# Substitutions in a minibinder against a DUF1905 domain-containing protein

The target was a DUF1905 domain-containing protein from Actinomycetes.

Target sequence: MDECRFTGDLFRWDAQEAWFFVTLTEEATAAVREHPVPPRGFGSVKVEVTLTSEAGETTWRTSVFPDKQSGRFLLPVKAAVRKAHDVDEGDSLDLALVVLA

Starting binder sequence: MSEEERKRAEVARRVAEEFRRVWREEFGDGEEEFEELYGEAPLRRIMRRPGAKEKLLNMPMSDELRREAERIYDEVMGR

Folding the sequences together gives this model.
Amino acid sequence: MDECRFTGDLFRWDAQEAWFFVTLTEEATAAVREHPVPPRGFGSVKVEVTLTSEAGETTWRTSVFPDKQSGRFLLPVKAAVRKAHDVDEGDSLDLALVVLA
Amino acid sequence: MSEEERKRAEVARRVAEEFRRVWREEFGDGEEEFEELYGEAPLRRIMRRPGAKEKLLNMPMSDELRREAERIYDEVMGR
């Protein structure tokens, strides 16, 4: 699958937990959904993600998870990546994503 | 530990067990990511807070798994 590029705002899932996510755009969500996902379980899709900022590029592997409220996927952004790029809640992130088969 | 606290800890344990079973069946790896997001520790923290049921059921998952988590919650908390 070709690389999918988008921007998204970093948000915290819960004020008391360090779970930070970006919501995929409708276009990025549609690209991810082209891959088969079982109808039960987490409904998640394994991906390789690249964040680009003035600090450079970081690439890591994770999964995107379905969000019932938006109908889109959520991408978790781990602390090591946030620290490397000095990003925090509310910042807009430049992302590239490839689904891993 | 109060009865309420015991029940909330039991919900966290049982839901984490179900999430782990499903995770292993679907992926077979990635256990560190699982424990950070869906494991017993984060679930215990959620269960100690006001609005625990709503927070638990709003976690990213399929509707089918969400219904299973709700069933476990209702079973334990309603005893």
């Amino acid at each position: 699958m070709d690389e999918c590029r988008f921007t998204g705002d970093l948000f915290r899932w819960d004020a008391q937990e360090a779970w930070f996510f970006v919501t995929l755009t409708e276009e990025a969500t549609a690209a991810v959904r082209e891959h088969p996902v079982p109808p039960r379980g987490f409904g998640s899709v394994k991906v390789e993600v690249t964040l680009t900022s003035e600090a450079g590029e970081t690439t890591w592997r994770t999964s995107v998870f379905p969000d019932k409220q938006s109908g889109r996927f959520l991408l978790p952004v781990k602390a090591a990546v946030r620290k490397a790029h000095d990003v925090d809640e509310g910042d807009s992130l430049d992302l590239a994503l490839v689904v891993l088969a | 530990m109060s009865e309420e606290e015991r029940k909330r800890a039991e919900v966290a344990r049982r839901v984490a067990e179900e999430f782990r079973r499903v995770w292993r069946e679907e992926f077979g790896d990635g256990e560190e990511e699982f424990e950070e997001l869906y494991g017993e520790a984060p679930l215990r923290r959620i269960m100690r807070r006001p609005g625990a049921k709503e927070k638990l059921l709003n976690m990213p998952m399929s509707d089918e798994l969400r219904r299973e988590a709700e069933r476990i919650y209702d079973e334990v908390m309603g005893r």

All structures and binding outcomes described here were computed predictions, not measurements.

## Design 1: Y38F

Y38, in the binder's second helix, lay against target F42 and F65. Removing its hydroxyl with Y38F was predicted to be helpful, and this design became the template for further substitutions.

F38 kept both aromatic partners, which suggests that this nonpolar patch preferred a ring without a polar tip. The binder's third helix also traded contacts with target E17 and W19 for others with A15 and Q16.

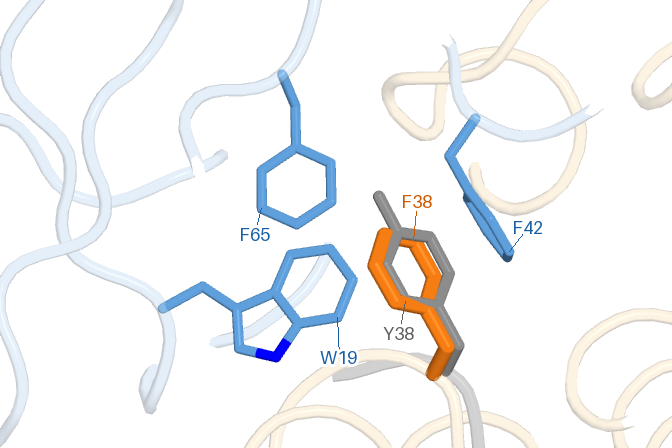
Y38F with target W19, F42 and F65, showing the old side chain in gray, the new one in orange and target residues in blue. Throughout, dashed lines are the polar contacts of just the one model drawn; some don't hold up in repeat predictions, and the text doesn't count them.

## Design 2: S62Q

S62Q lengthened a binder loop residue that hydrogen-bonded to the backbone of target G41. Predicted binding was essentially unchanged, so the template was retained.

Q62 preserved a backbone bond to target G41, reached the backbone of P38 and rested along G41, F42 and G43. The cost of ordering a longer, flexible side chain may have offset these additions.

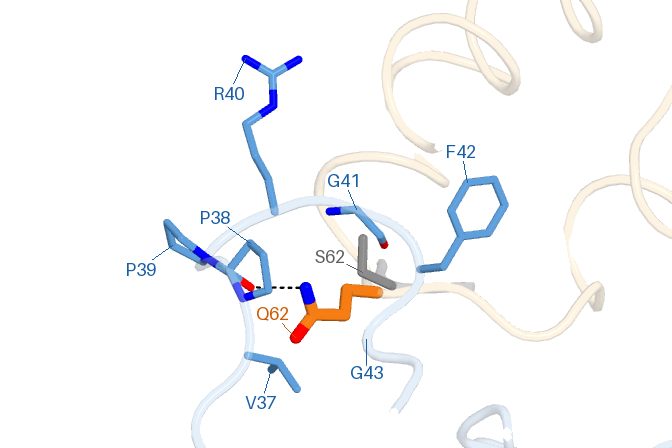
S62Q beside the target loop from V37 to G43.

## Design 3: V22L/E26D

Both substitutions fell in the binder's first helix. V22 touched target G41 and F42, while binder E26 touched target P38 and G41 and hydrogen-bonded to the F42 backbone. With V22L/E26D, predicted binding was stronger, and both were carried forward.

L22 had no consistent target contact, and the shorter D26 kept the interactions with target P38 and F42. Elsewhere, binder F34 met target F42, binder P60 met target L74, and binder M61 formed a backbone hydrogen bond with target P66. The binder may have settled into a better overall fit, but neither substitution could be credited separately.

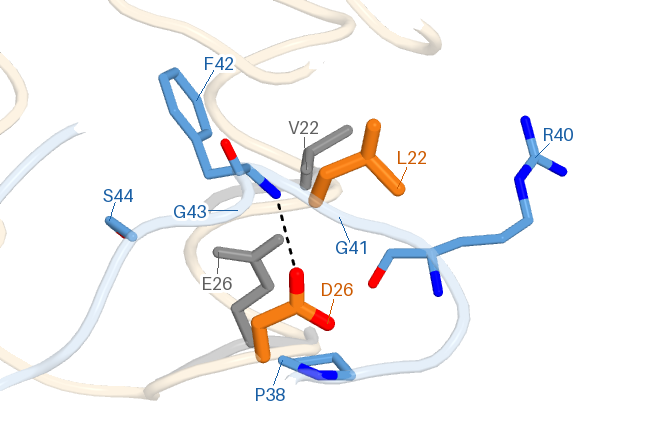
V22L/E26D near target P38, G41 and F42.

## Design 4: S62Q

S62Q was made on the updated template, where S62 hydrogen-bonded to the backbones of target G41 and F42. Here it was predicted to be harmful and was not kept.

Q62 lay along target G41 to G43 and still bonded to G41, but the main-chain bond to F42 was gone. That loss may explain why a previously neutral substitution now carried a cost.

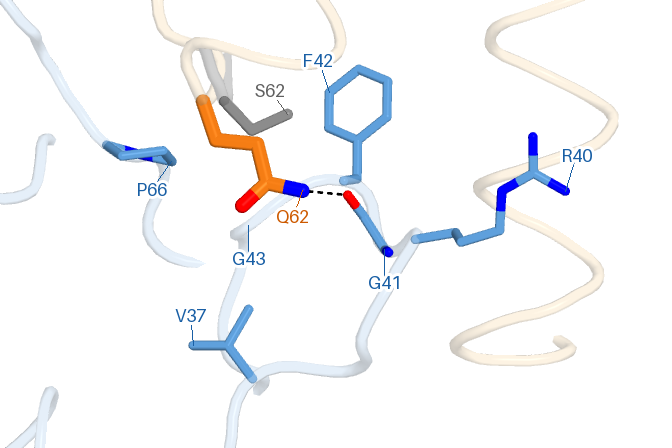
S62Q with target G41, F42, G43 and P66.

## Design 5: F27V/S62Q

This design paired S62Q with F27V, which removed a first-helix ring resting on target S44 and K46. Predicted binding was weaker than for the template.

Q62 held the bonds to both target G41 and F42. V27 offered only a backbone hydrogen bond to target K46, and binder D26 lost its bond to target F42. Losing that bond and the ring's packing plausibly outweighed any gain.

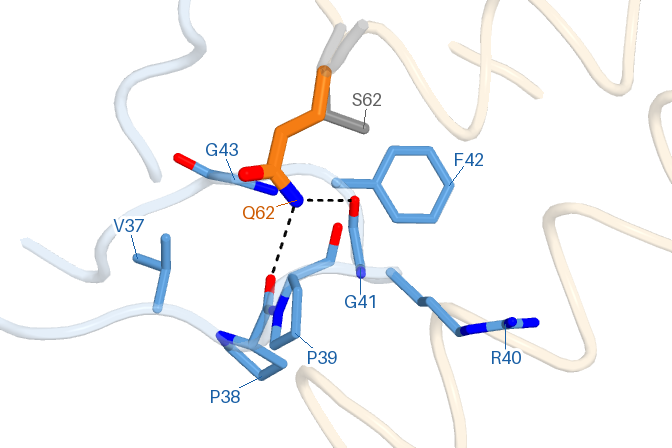
S62Q, from F27V/S62Q, alongside target residues V37 to G43.

## Design 6: F27V/F38Y/K55R

F27V was combined with F38Y, restoring the hydroxyl beside target F42 and F65, and K55R, at a fourth-helix position without a persistent target partner. The combination was predicted to be very harmful.

R55 formed a salt bridge with target D14, and V27 touched target K46, but binder D26 and R49 lost hydrogen bonds to the target backbone. Y38 kept the same aromatic neighbors. Design 1 suggests that its hydroxyl contributed to the decline, although the three effects were not separated.

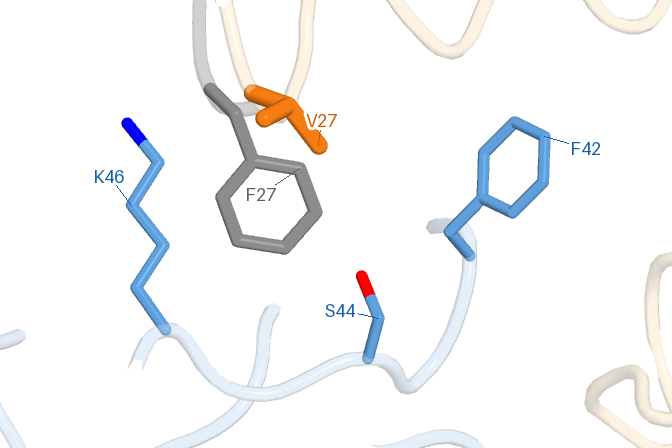
F27V with target F42, S44 and K46.

## Design 7: F19W

F19W enlarged a ring in the binder's first helix that contacted target F42. Weaker predicted binding followed, and the substitution was dropped.

The tryptophan still touched target F42, and binder K55 gained a salt bridge to target D14. These contacts did not explain the result; the larger indole may simply have fitted less comfortably.

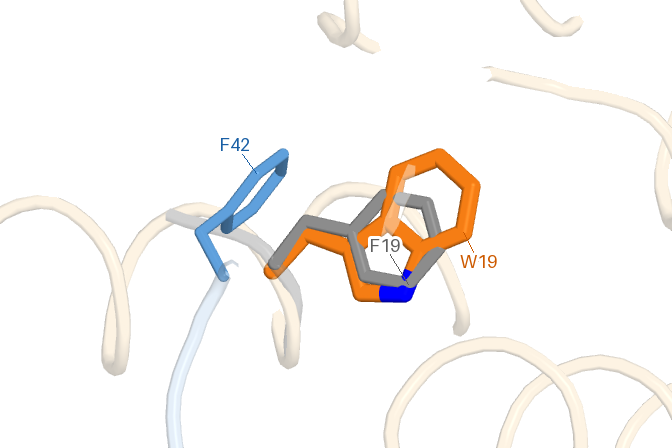
F19W next to target F42.

## Design 8: S62I

S62I put a branched, nonpolar side chain in place of the serine bonded to target G41 and F42. Predicted binding was much weaker.

I62 touched both residues but hydrogen-bonded to neither. Isoleucine has no polar side-chain group, and its branching near the main chain may also have disturbed the pairing of the two backbones.

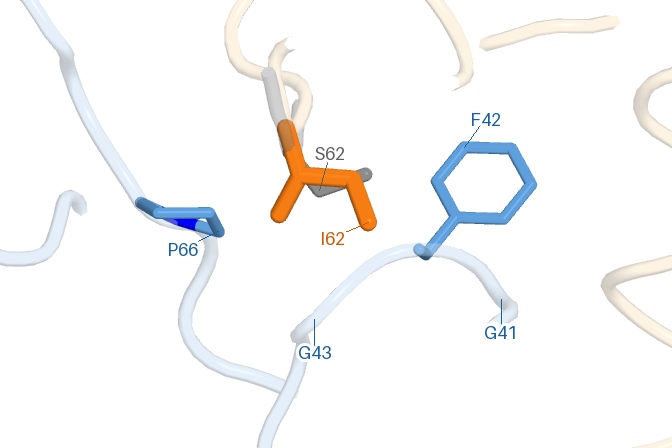
S62I among target G41, F42, G43 and P66.

## Design 9: P60I

P60, in the same binder loop, nestled against target W13, F65 and L74. P60I was predicted to be severely harmful.

The complex could not be modelled with confidence, so no new contacts could be assigned. Since isoleucine is also nonpolar, proline's compact ring and its restraint of the backbone probably mattered beyond hydrophobicity alone.

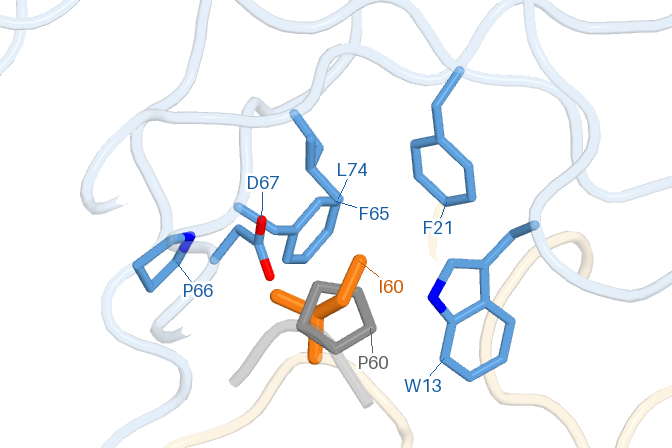
P60I with target W13, F65 and L74.

## Design 10: G30R/S62Q

G30R added a long, cationic side chain to the loop after the binder's first helix, where glycine had no regular target contact. It was accompanied by S62Q, beside target G41 and F42. The pair was predicted to be harmful.

R30 hydrogen-bonded to target S63 but also pressed against the positively charged target K46. Q62 maintained the loop's hydrogen bonds, whereas binder D26 lost its bond to target F42. Charge repulsion and that missing bond were plausible causes.

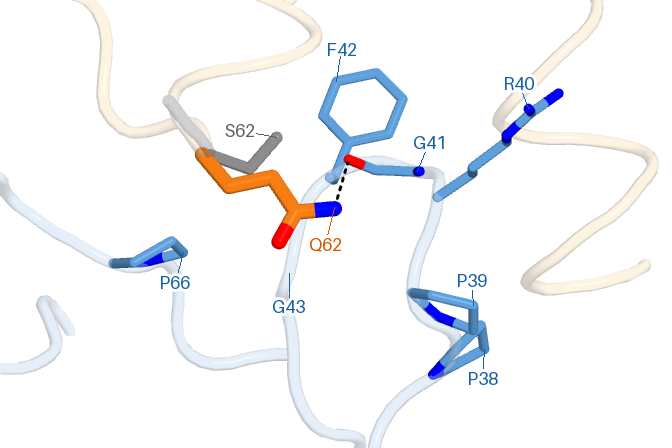
S62Q, from G30R/S62Q, near target P38 to G43 and P66.

## Design 11: G30R/F38Y/S62Q

The same two substitutions were joined by F38Y, at the ring contacting target F42 and F65. Relative to the template, predicted binding was far weaker.

Q62 made additional hydrogen bonds to the backbones of target P38 and P39. However, R30 again sat near target K46, which lost its salt bridge with binder D29. The steeper decline than in design 10 pointed to the tyrosine hydroxyl, in agreement with design 1.

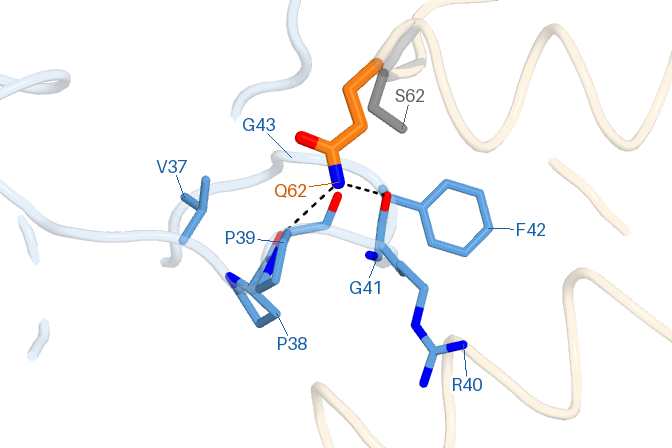
S62Q, from G30R/F38Y/S62Q, along target V37 to G43.

## Design 12: R45S/P60A

R45S shortened a third-helix residue touching target Q16, and P60A removed the ring lying on target W13, F65 and L74. Together they were predicted to be highly harmful.

S45 only grazed target E17, and A60 had no lasting contact. Binder M61 now lay on target W13 and F65, but its loop lost the backbone bonds to target P66 and F42. As in design 9, this suggested that proline organized the loop, though R45S may have shared the blame.

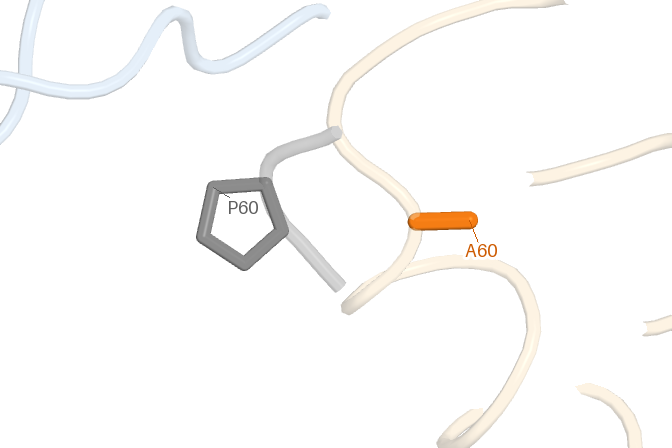
P60A, with the old binder overlaid on the new pose and no target residue near enough to draw.

## Design 13: E33D

E33, in the binder's second helix, both touched and hydrogen-bonded to target T62. Shortening it by one methylene with E33D gave weaker predicted binding.

D33 preserved the charge and the hydrogen bond but lost the packing. Glutamate's extra length apparently let it lie against the target strand while making that bond.

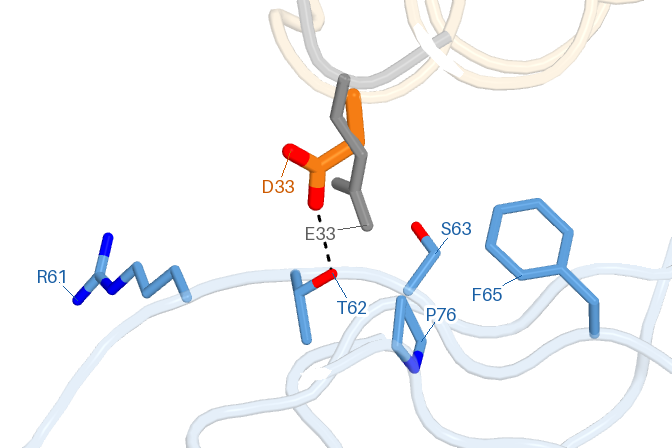
E33D beside target R61, T62 and S63.

## Design 14: F27V/G30R/S62Q

This design replaced binder F27, which rested on target S44 and K46, the unengaged G30, and S62, which bonded to target G41 and F42. Predicted binding was stronger, and F27V/G30R/S62Q entered the template.

V27 made a backbone hydrogen bond to target K46. R30 lay on target T62 and bonded to S63, no longer close to K46. Q62 kept the bonds to target G41 and F42 while covering G41 to G43. Binder K55 gained a salt bridge to target D14, although binder D29 lost its own to target K46.

Both F27V/S62Q and G30R/S62Q had been predicted to be harmful, so the substitutions depended on one another. Removing the bulky F27 ring may have let arginine find a position away from the like charge.

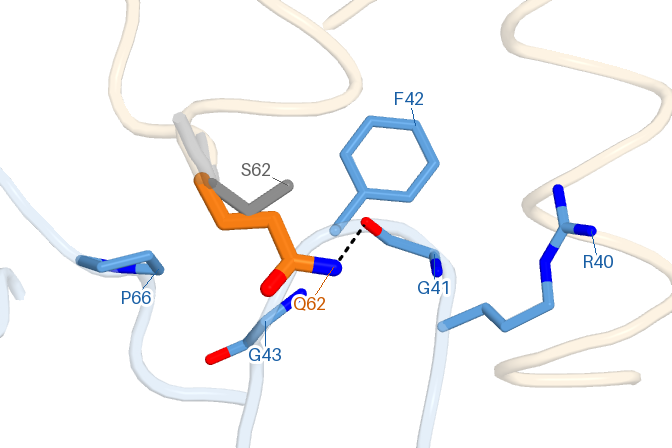
S62Q, from F27V/G30R/S62Q, with target R40 to G43 and P66.

## Design 15: F38S/R66Q

F38S removed the ring facing target F42 and F65, while R66Q neutralized a fifth-helix residue lying against the like-charged target K68. Much weaker binding was predicted.

No reliable placement of the binder emerged. Loss of aromatic packing was the likelier cause, given the sensitivity of binder position 38, but R66Q was not tested alone.

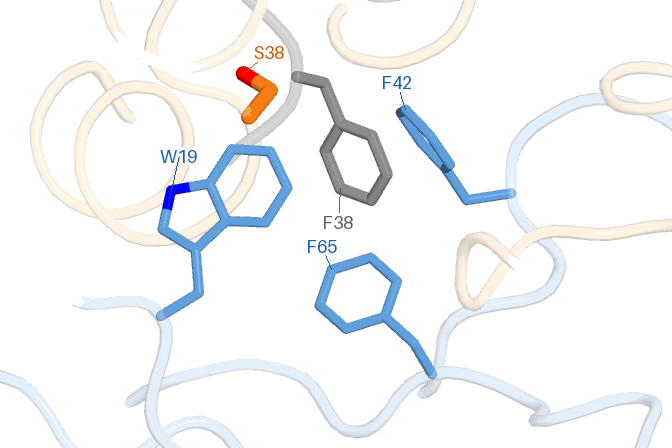
F38S with target W19, F42 and F65.

## Design 16: N58L

N58, in the binder's fourth helix, made only glancing contact with target W13, D67 and Q69. N58L was predicted to be harmful, leaving the template unchanged.

L58 settled against target Q69, and binder F34 regained contact with target F42. These gains did not account for the outcome, though leucine may have been a poor match for the partly polar surroundings.

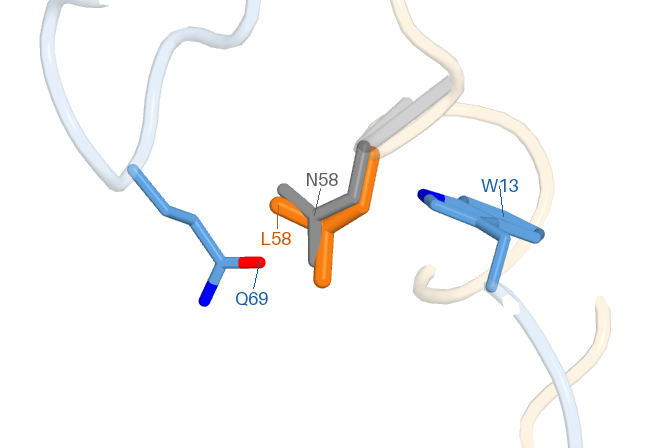
N58L near target W13 and Q69.

## Design 17: P42A/Q62G

P42A altered a proline in the binder's third helix that touched target W19, and Q62G deleted the side chain running along target G41 to G43. The pair was predicted to be harmless but offered no advantage and was not adopted.

A42 had no stable target contact, and G62 retained only the backbone bond to target F42. Either both substitutions mattered little or their effects cancelled.

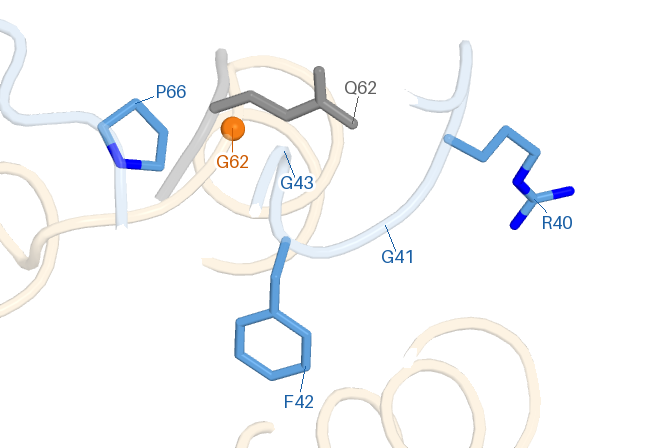
Q62G beside target R40, G41, F42 and G43.

## Design 18: P42A

P42A was made alone, removing the proline next to target W19 while leaving binder Q62 in place. It was predicted to be helpful and was kept.

A42 merely brushed target Q16. Nearby, binder I46 moved from target W13 to A15, and binder R49 hydrogen-bonded to the backbones of target D14 and A15, while binder R45 lost its salt bridge to target E17. The benefit was probably indirect, with alanine letting the helix sit differently against this target loop. Comparison with design 17 implied that Q62G had cancelled the gain.

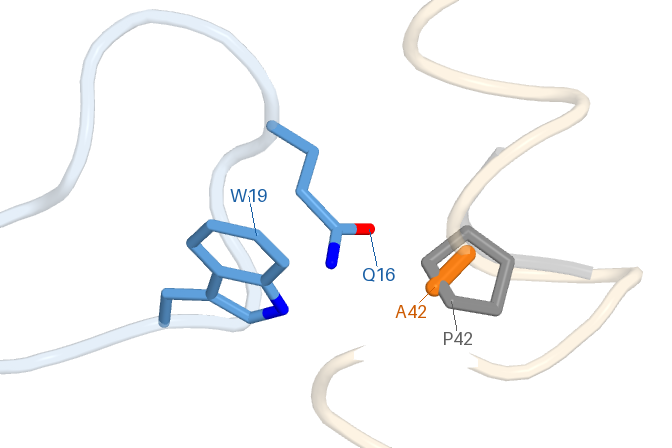
P42A with target Q16 and W19.

## Final design

Design 18 was the best overall, carrying V22L/E26D/F27V/G30R/Y38F/P42A/S62Q. Its predicted binding was far stronger than that of the starting binder, and its interface was modelled with confidence.

Final binder sequence: MSEEERKRAEVARRVAEEFRRLWREDVGDREEEFEELFGEAALRRIMRRPGAKEKLLNMPMQDELRREAERIYDEVMGR

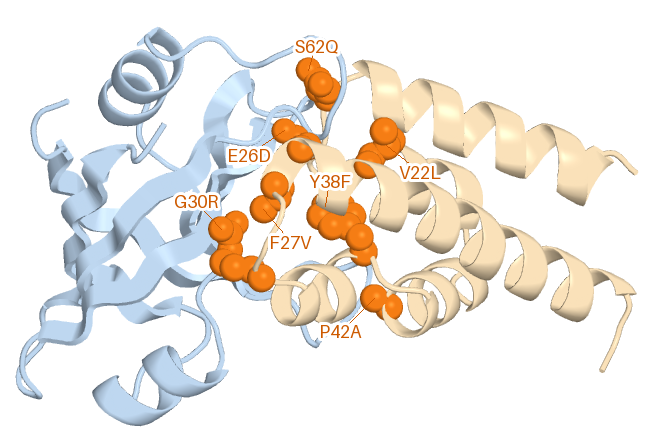
The final complex, with the target in pale blue, the binder in pale orange and side chains that differ from the start as orange spheres.

## What the predictions favored

The predictions favored a nonpolar center around target F42 and F65, supplied by binder F19, W23, L37, F38, P60 and L65. Phenylalanine was preferred to tyrosine at binder position 38 and to tryptophan at 19. Every design that removed P60 or the ring at 38 had much weaker predicted binding.

Around this center, the preferred binder hydrogen-bonded to exposed target backbone through D26, R49, M61 and Q62. Position 62 suited serine or glutamine, depending on the other substitutions, and did not tolerate isoleucine. Target T62 and S63 were best met by long polar side chains: glutamate at binder position 33 and arginine at 30, the latter helping only in the design that also carried V27 and Q62. Alanine was favored over proline at binder position 42.

The predictions argued against placing positive charge close to target K46, putting leucine at binder position 58, and giving up backbone hydrogen bonds in exchange for extra side-chain contact.